The binder covers a largely helical surface on an orphan protein from Pseudoalteromonas, where a nonpolar patch is bordered by charged side chains and polar loops. The sequence shown may be just one domain of that protein. Nothing here comes from experiment: the structures and the effects on binding are all computed.

Target sequence: MDMNFKTSQSNAFLCKVSDASTAKPIGVFSAPTPDENPYKALFNPKGYNFLNIPMSEFKNILNEIIKLERDIRISKWGEGARPDEFSYQLNRIANAIATTQFNGKIDISCYFLKRVEEAKEMIGEDCISFIQVHNSISQLYNTVLQLTSEEGFRAIQNKALAHLKNQQAFA

Starting minibinder, 68 residues: MTKEEILKKIEELIKDNEDYQALLEMFLNGDVPAEDAIFYIRDFVKEKGFDKKEGKKLFDLLYEYQNA

This is the structural model for those sequences.
Amino acid sequence: MDMNFKTSQSNAFLCKVSDASTAKPIGVFSAPTPDENPYKALFNPKGYNFLNIPMSEFKNILNEIIKLERDIRISKWGEGARPDEFSYQLNRIANAIATTQFNGKIDISCYFLKRVEEAKEMIGEDCISFIQVHNSISQLYNTVLQLTSEEGFRAIQNKALAHLKNQQAFA
Amino acid sequence: MTKEEILKKIEELIKDNEDYQALLEMFLNGDVPAEDAIFYIRDFVKEKGFDKKEGKKLFDLLYEYQNA
């Protein structure tokens, strides 16, 4: 009950304070977008709270990011172009929630962390090359953290704006 | 073991399970790598009551096939 108790209690306190006092929306966007914008979910004027969002809304955002990356790739390289690593990881995130039946609001990063850990637990350490498998699954969580960060989401918004501008120039 | 031998083992394991057969089709088409198939398998076990040991066996064979 000595140092371990203090350490555990301190970690729980820091977690609760962080959750209660610092839940800021991600990707607040107040500027107008073109009338023909197929990526409207990326430009929510109120932004998103990925610590408390419906899974269906997250899936819609994810699907629009996947569409954006595909549209950019086709625009640059043609319809036969292979997905880059980022597009591949986006599809993997979609696979990880393809059969999820949850309808309530959820903390996205917490959900994916638990899902990754449960997958690693089921796989265990008795499969061949389990370290590579566990690392591959953990990379999925790291991509989710990037997508749901202010910097990562802003980068996606900027990419969408550049793409929309490029399409108008050639219309 | 060859990809053909592994696939025969997979097909025998899942011969009576339409959900796993659909998952195998997605895997063979390249839509779902073995590492991601675990999420489908876990949801089938949890929500449809499938046997966990059978699901683990399927994952191991898919991963072995992918790396054969």

At the start, Ile38 and Phe39 on the binder's third helix cover the nonpolar patch, formed by target Ala96, Ala119, Met122, Ile123 and Leu140. Around them, binder Asp36, Arg42 and Asp43 make salt bridges with target Arg92, Glu118 and Arg115, respectively. The fourth helix lies along target Met122, Ile123, Asp126 and Val133. Each step makes substitutions in the incumbent, meaning the best binder so far, and is judged against it.

## Step 1: D16N/E47Q

D16N/E47Q is predicted to be beneficial. Binder Glu47, on the third helix, only grazes target Gln101, whereas Gln47 rests against it and hydrogen-bonds to both it and the backbone of target Thr99. An amide can donate hydrogen bonds that a carboxylate cannot, which may explain the gain. Loop position 16 makes no lasting target contact either way, though its contribution cannot be separated. Both substitutions are carried forward.

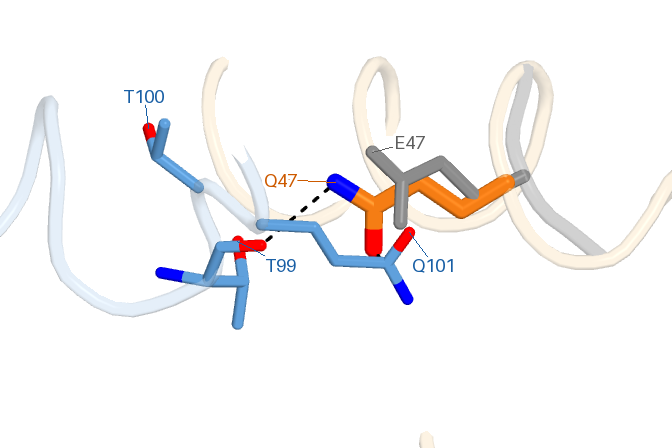
E47Q beside target Thr99, Thr100 and Gln101, with the old side chain in gray, the new one in orange and target residues in blue. Here and below, any dashes link polar atoms that lie close in one sampled model; the text counts only contacts that most of the models share.

## Step 2: D31E

The loop substitution D31E is predicted to be neutral. Binder Asp31 brushes target Asn95, and Glu31 hydrogen-bonds to it through the backbone. Such a bond needs no particular side chain, so the extra length probably adds little. The incumbent stays.

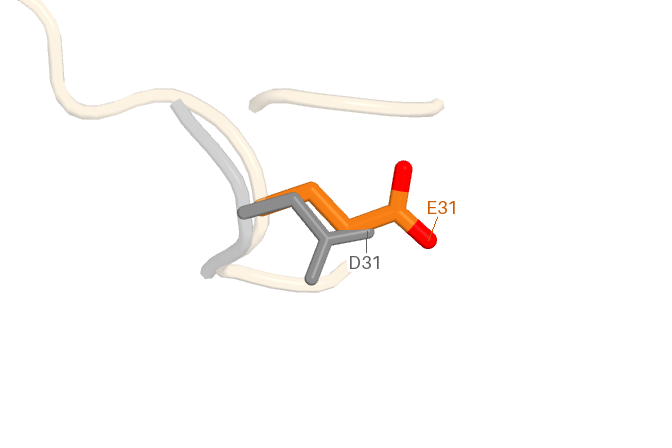
D31E, with no target residue near enough to be drawn.

## Step 3: E35D/F39L/D43N

With E35D/F39L/D43N, the design is far less likely to bind, by the model. No reliable placement emerges, so the new contacts are unknown. All three sit on the third helix. In the incumbent, Glu35 is marginal, Phe39 nestles among target Ala96, Arg115, Ala119 and Leu140, and Asp43 pairs with target Arg115 and hydrogen-bonds to the Thr99 loop. Losing the ring or the charge could each be costly, but neither is tested alone.

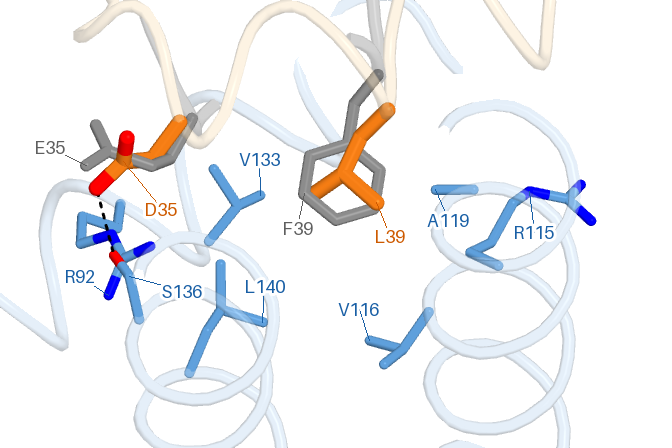
F39L and E35D, with target residues including Arg92, Arg115, Ala119, Val133 and Leu140.

## Step 4: F39V/F44R/Y63V

F39V/F44R/Y63V is computed to be strongly unfavorable. Of the target residues that surround binder Phe39, Val39 reaches only Arg115. Arg44 largely gives up the contact Phe44 has with target Thr99, and Val63, on the fourth helix, loses target Val133. Binder Asp36 and Tyr40 also lose their hydrogen bonds to target Asn95. Removing three aromatic rings probably leaves the interface underfilled, though the blame cannot be divided.

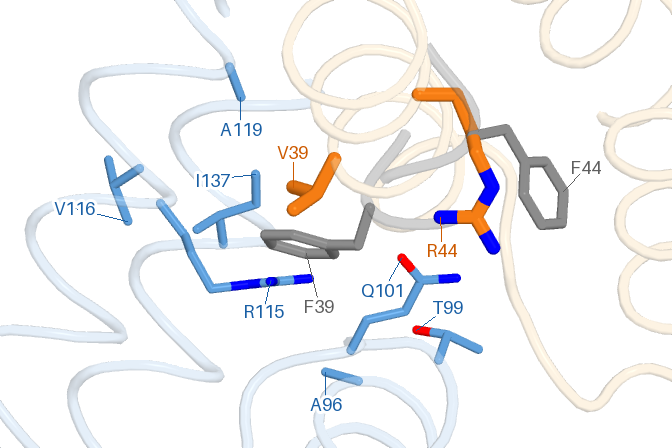
F39V and F44R, with target residues including Ala96, Thr99, Gln101, Arg115 and Ala119.

## Step 5: R42F

On its own, R42F is predicted to be highly deleterious. Like Arg42, the binder's Phe42 lies against target Glu118 and Met122, but it cannot form the salt bridge to Glu118. The contacts alone do not establish why the penalty is so large. One possibility is that a broad, rigid ring fits this edge of the patch poorly.

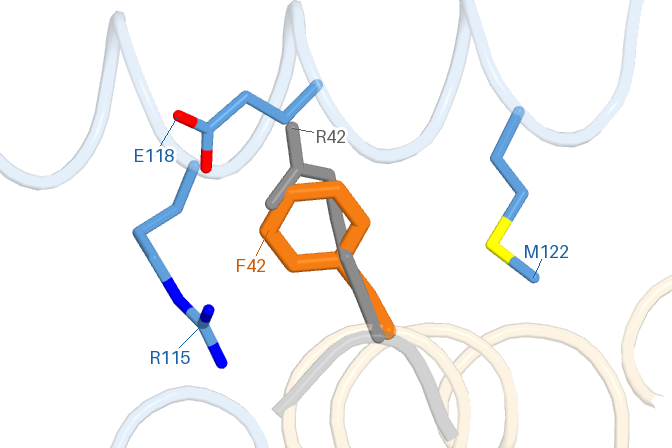
R42F near target Arg115, Glu118 and Met122.

## Step 6: D31N

D31N leaves the design about as likely to bind, by the model. Binder Asn31 makes the same backbone hydrogen bond to target Asn95 that Glu31 does, suggesting that charge matters little at this loop position. The incumbent keeps Asp31.

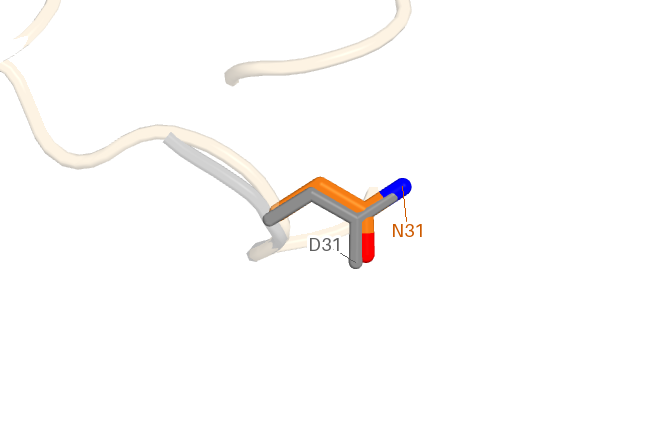
D31N, with no target residue within drawing range.

## Step 7: E11K/F27V/E35V

The combination E11K/F27V/E35V is computed to be favorable. Binder Glu35 only skims its target neighbors, while Val35 settles against target Val133 and Ile137, a better chemical match for these nonpolar residues. Binder Pro33 also gains target Tyr88 and Phe39 gains Ile137, although Asp36 lets go of Asn95.

Positions 11 and 27, on the first and second helices, make no persistent target contact. Val35 is the most plausible cause, but the others could act through the fold. All three join the incumbent.

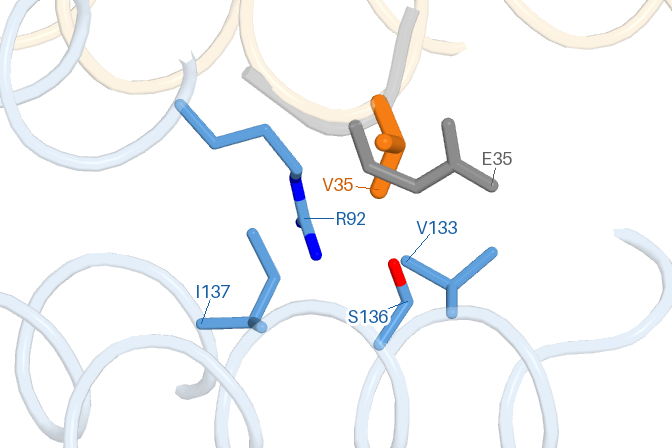
E35V among target Arg92, Val133, Ser136 and Ile137.

## Step 8: I38L

I38L makes the design much less likely to bind, by the model. Binder Ile38 meets target Ala119, Met122 and Ile123, and Leu38 misses Met122. Binder Phe39 also loses target Ile137, while Gln47 and Lys56 lose hydrogen bonds to the target backbone. Leucine has the same volume but branches farther out, so shape probably matters to how the whole helix seats.

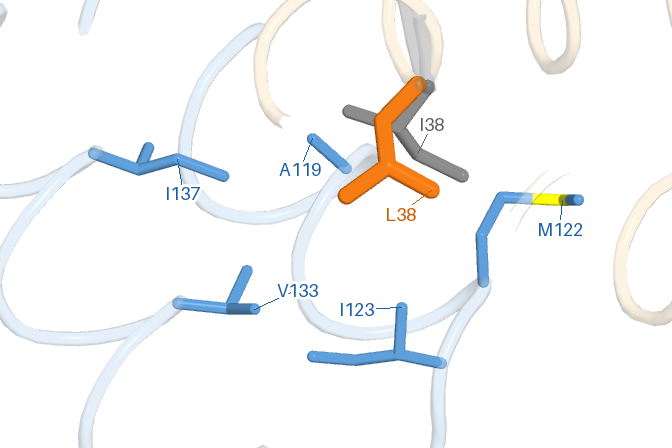
I38L with target Ala119, Met122, Ile123, Val133 and Ile137.

## Step 9: Y40S

For Y40S, the predicted effect is neutral. Binder Tyr40 hydrogen-bonds to target Asn95 and lies across Asn95, Ala98 and Thr99. Ser40 offers only a hydrogen bond to Thr99, while binder Val32 picks up contact with Asn95. These replacements may compensate, and the ring appears dispensable despite its broad footprint. Tyr40 stays.

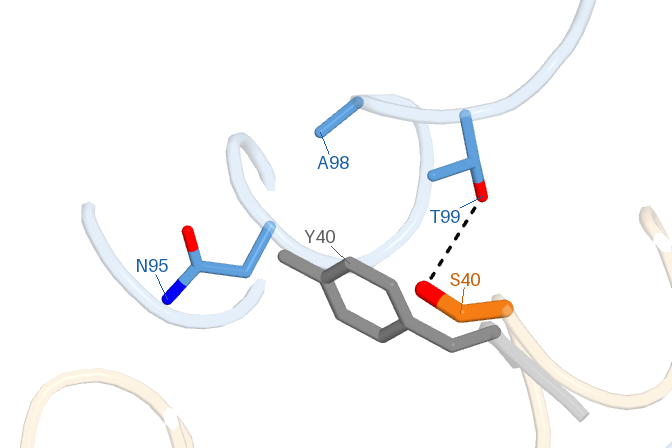
Y40S next to target Asn95, Ala98 and Thr99.

## Step 10: R42M

R42M is predicted to be beneficial. Binder Met42 gives up the arginine's salt bridge and its contact with target Met122, lying instead against target Glu118 and Ala119. Binder Lys46 now pairs with Glu118, although it also comes near the positive target Arg115.

Since methionine and phenylalanine both remove the charge, that loss alone cannot explain step 5. A slender, flexible chain seems to fit where a ring does not. Met42 is carried forward.

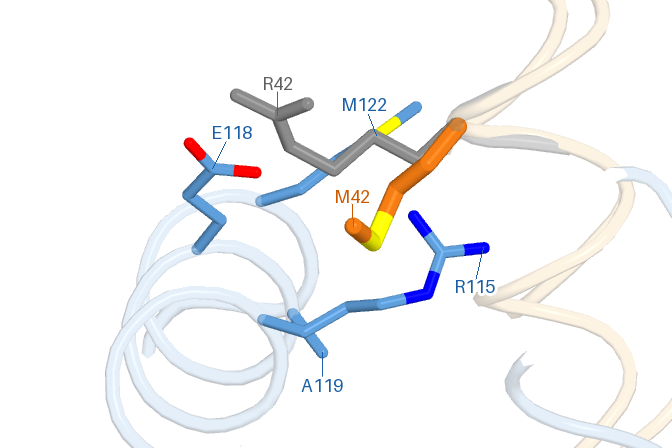
R42M with target Arg115, Glu118, Ala119 and Met122.

## Step 11: I38Y

The computed effect of I38Y is strongly unfavorable. Binder Tyr38 keeps target Ala119 but loses both Met122 and Ile123, and the neighboring Phe39 loses Ala119. A larger side chain thus covers less of the patch. Together with leucine, this suggests a site closely matched to isoleucine's compact shape.

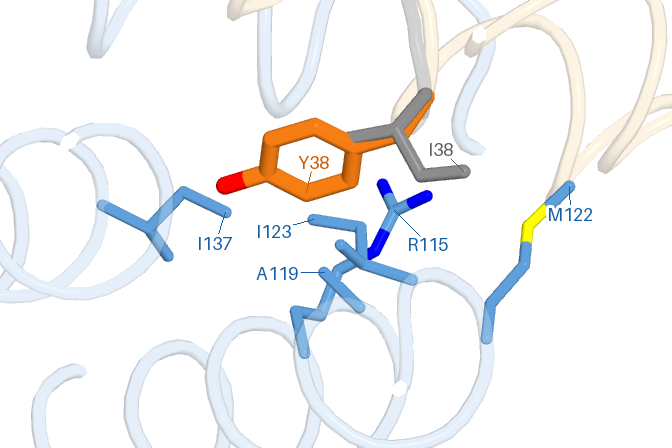
I38Y with target Arg115, Ala119, Met122, Ile123 and Ile137.

## Step 12: I41V/F59Y

Together, I41V/F59Y is predicted to be neutral. On the binder's third helix, Val41 makes firmer contact with target Met122 than Ile41 does. On the fourth, Tyr59 keeps target Ile123 but loses the Val133 contact of Phe59. These small shifts may offset each other or simply matter little, and neither substitution is kept.

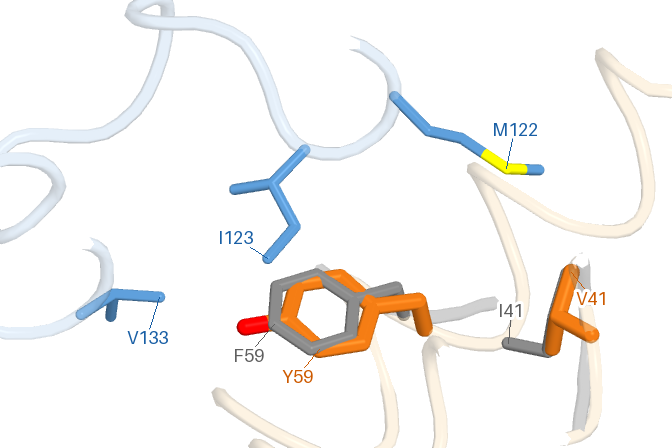
F59Y and I41V near target Met122, Ile123 and Val133.

## Step 13: D60Y

With D60Y, the design is no more or less likely to bind, by the model. Binder Asp60, on the fourth helix, sits near the similarly charged target Asp126. Tyr60 removes that pairing, lies against target Ile123, Asp126 and Cys127, and hydrogen-bonds to the Ile123 backbone. However, binder Lys56 loses its own hydrogen bond and contact with Ile123, so this looks like an even trade. Asp60 remains.

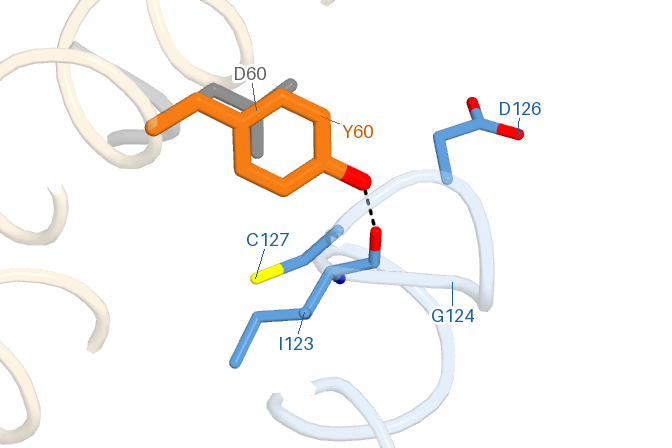
D60Y beside target Ile123, Gly124, Asp126 and Cys127.

## Step 14: Y40R/F59L

Y40R/F59L is computed to be unfavorable. Binder Arg40 preserves the hydrogen bond to target Asn95 without the tyrosine's broad contact, and Leu59 keeps target Ile123 but not Val133. Binder Asp31 and Gln47 also lose their hydrogen bonds to the target.

Serine at 40 is tolerated, and Tyr59 also misses Val133, so those losses are an incomplete explanation. The added charge, the missing ring at 59 or the disturbed hydrogen bonds could be responsible. The incumbent is unchanged.

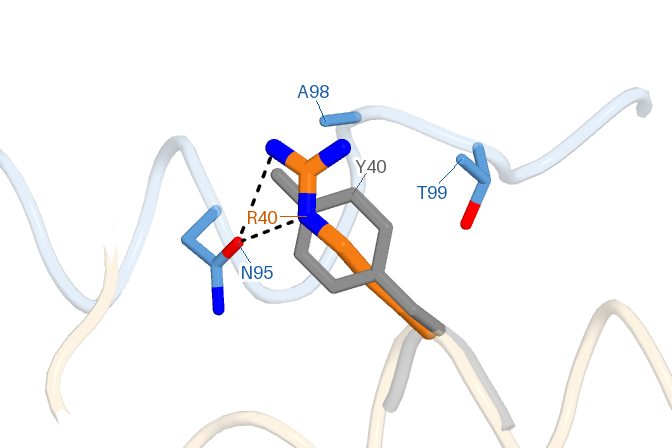
Y40R alongside target Asn95, Ala98 and Thr99.

## Step 15: I38L/K46D

The pair I38L/K46D is predicted to be severely deleterious. Binder Asp46, on the third helix, loses the lysine's salt bridge to target Glu118 and touches target Thr7 instead. Leu38 reaches all of isoleucine's partners this time, yet binder Phe39 again loses target Ile137, and Lys56 its hydrogen bond to Ile123. Because I38L alone carries a large predicted penalty, the cost of K46D remains unknown.

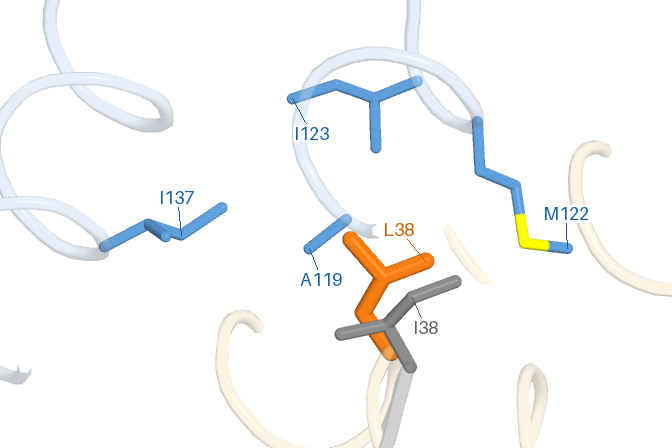
I38L against target Ala119, Met122, Ile123 and Ile137.

## Step 16: D31E/F59Y

D31E/F59Y is computed to be neither favorable nor unfavorable. Binder residue 31, by now hydrogen-bonded through its backbone to target Asn95, keeps that bond as glutamate. Tyr59 again holds target Ile123 without Val133. Both positions appear to accept conservative changes, and the incumbent stands.

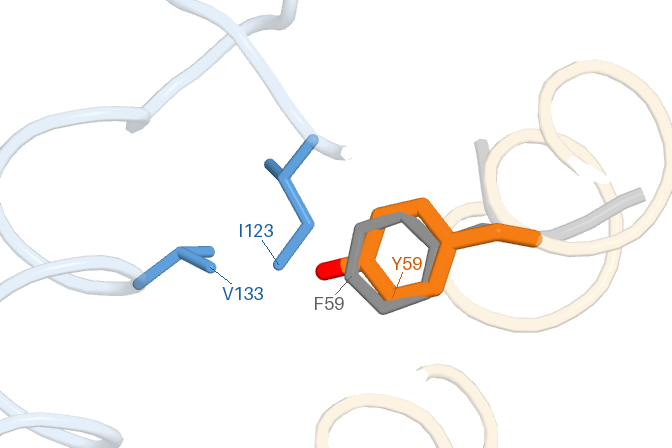
F59Y with target Ile123 and Val133.

## The resulting design

The best design overall is the incumbent from step 10, carrying E11K/D16N/F27V/E35V/R42M/E47Q. It is far more likely to bind than the starting design, by the model, and its interface is predicted with confidence.

Final sequence: MTKEEILKKIKELIKNNEDYQALLEMVLNGDVPAVDAIFYIMDFVKQKGFDKKEGKKLFDLLYEYQNA

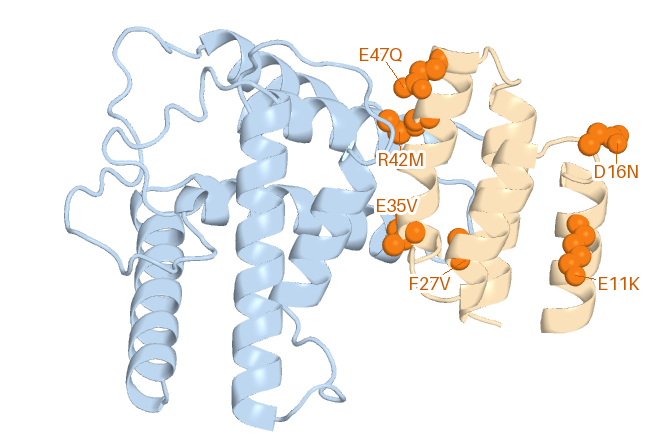
The whole final complex, with the target in pale blue, the binder in pale orange and side chains that differ from the start as orange spheres.

## What this target wants

The predictions favor a binder whose third helix fits closely onto the nonpolar patch. The clearest preferences are isoleucine at binder position 38, against target Ala119, Met122 and Ile123, and flexible methionine at 42, beside target Glu118 and Ala119. Phenylalanine at 39 and a small nonpolar residue at 35, facing target Ile137, also appear favored, although that evidence comes from combined substitutions.

Around this core, the favored design uses Gln47 to hydrogen-bond with the target's Thr99 to Gln101 loop. Its Asp36, Asp43, Lys46 and Lys56 complement target Arg92, Arg115, Glu118 and Asp126, though none of those pairings is tested by a lone substitution. Binder positions 31, 40 and 60 have more latitude, and 59 accepts either phenylalanine or tyrosine.

The predictions argue against leucine or tyrosine at 38 and phenylalanine at 42, and more tentatively against shrinking Phe39 or combining Arg40 with Leu59. Above all, they favor side chains of the right shape at the center of the patch, where being nonpolar is not enough.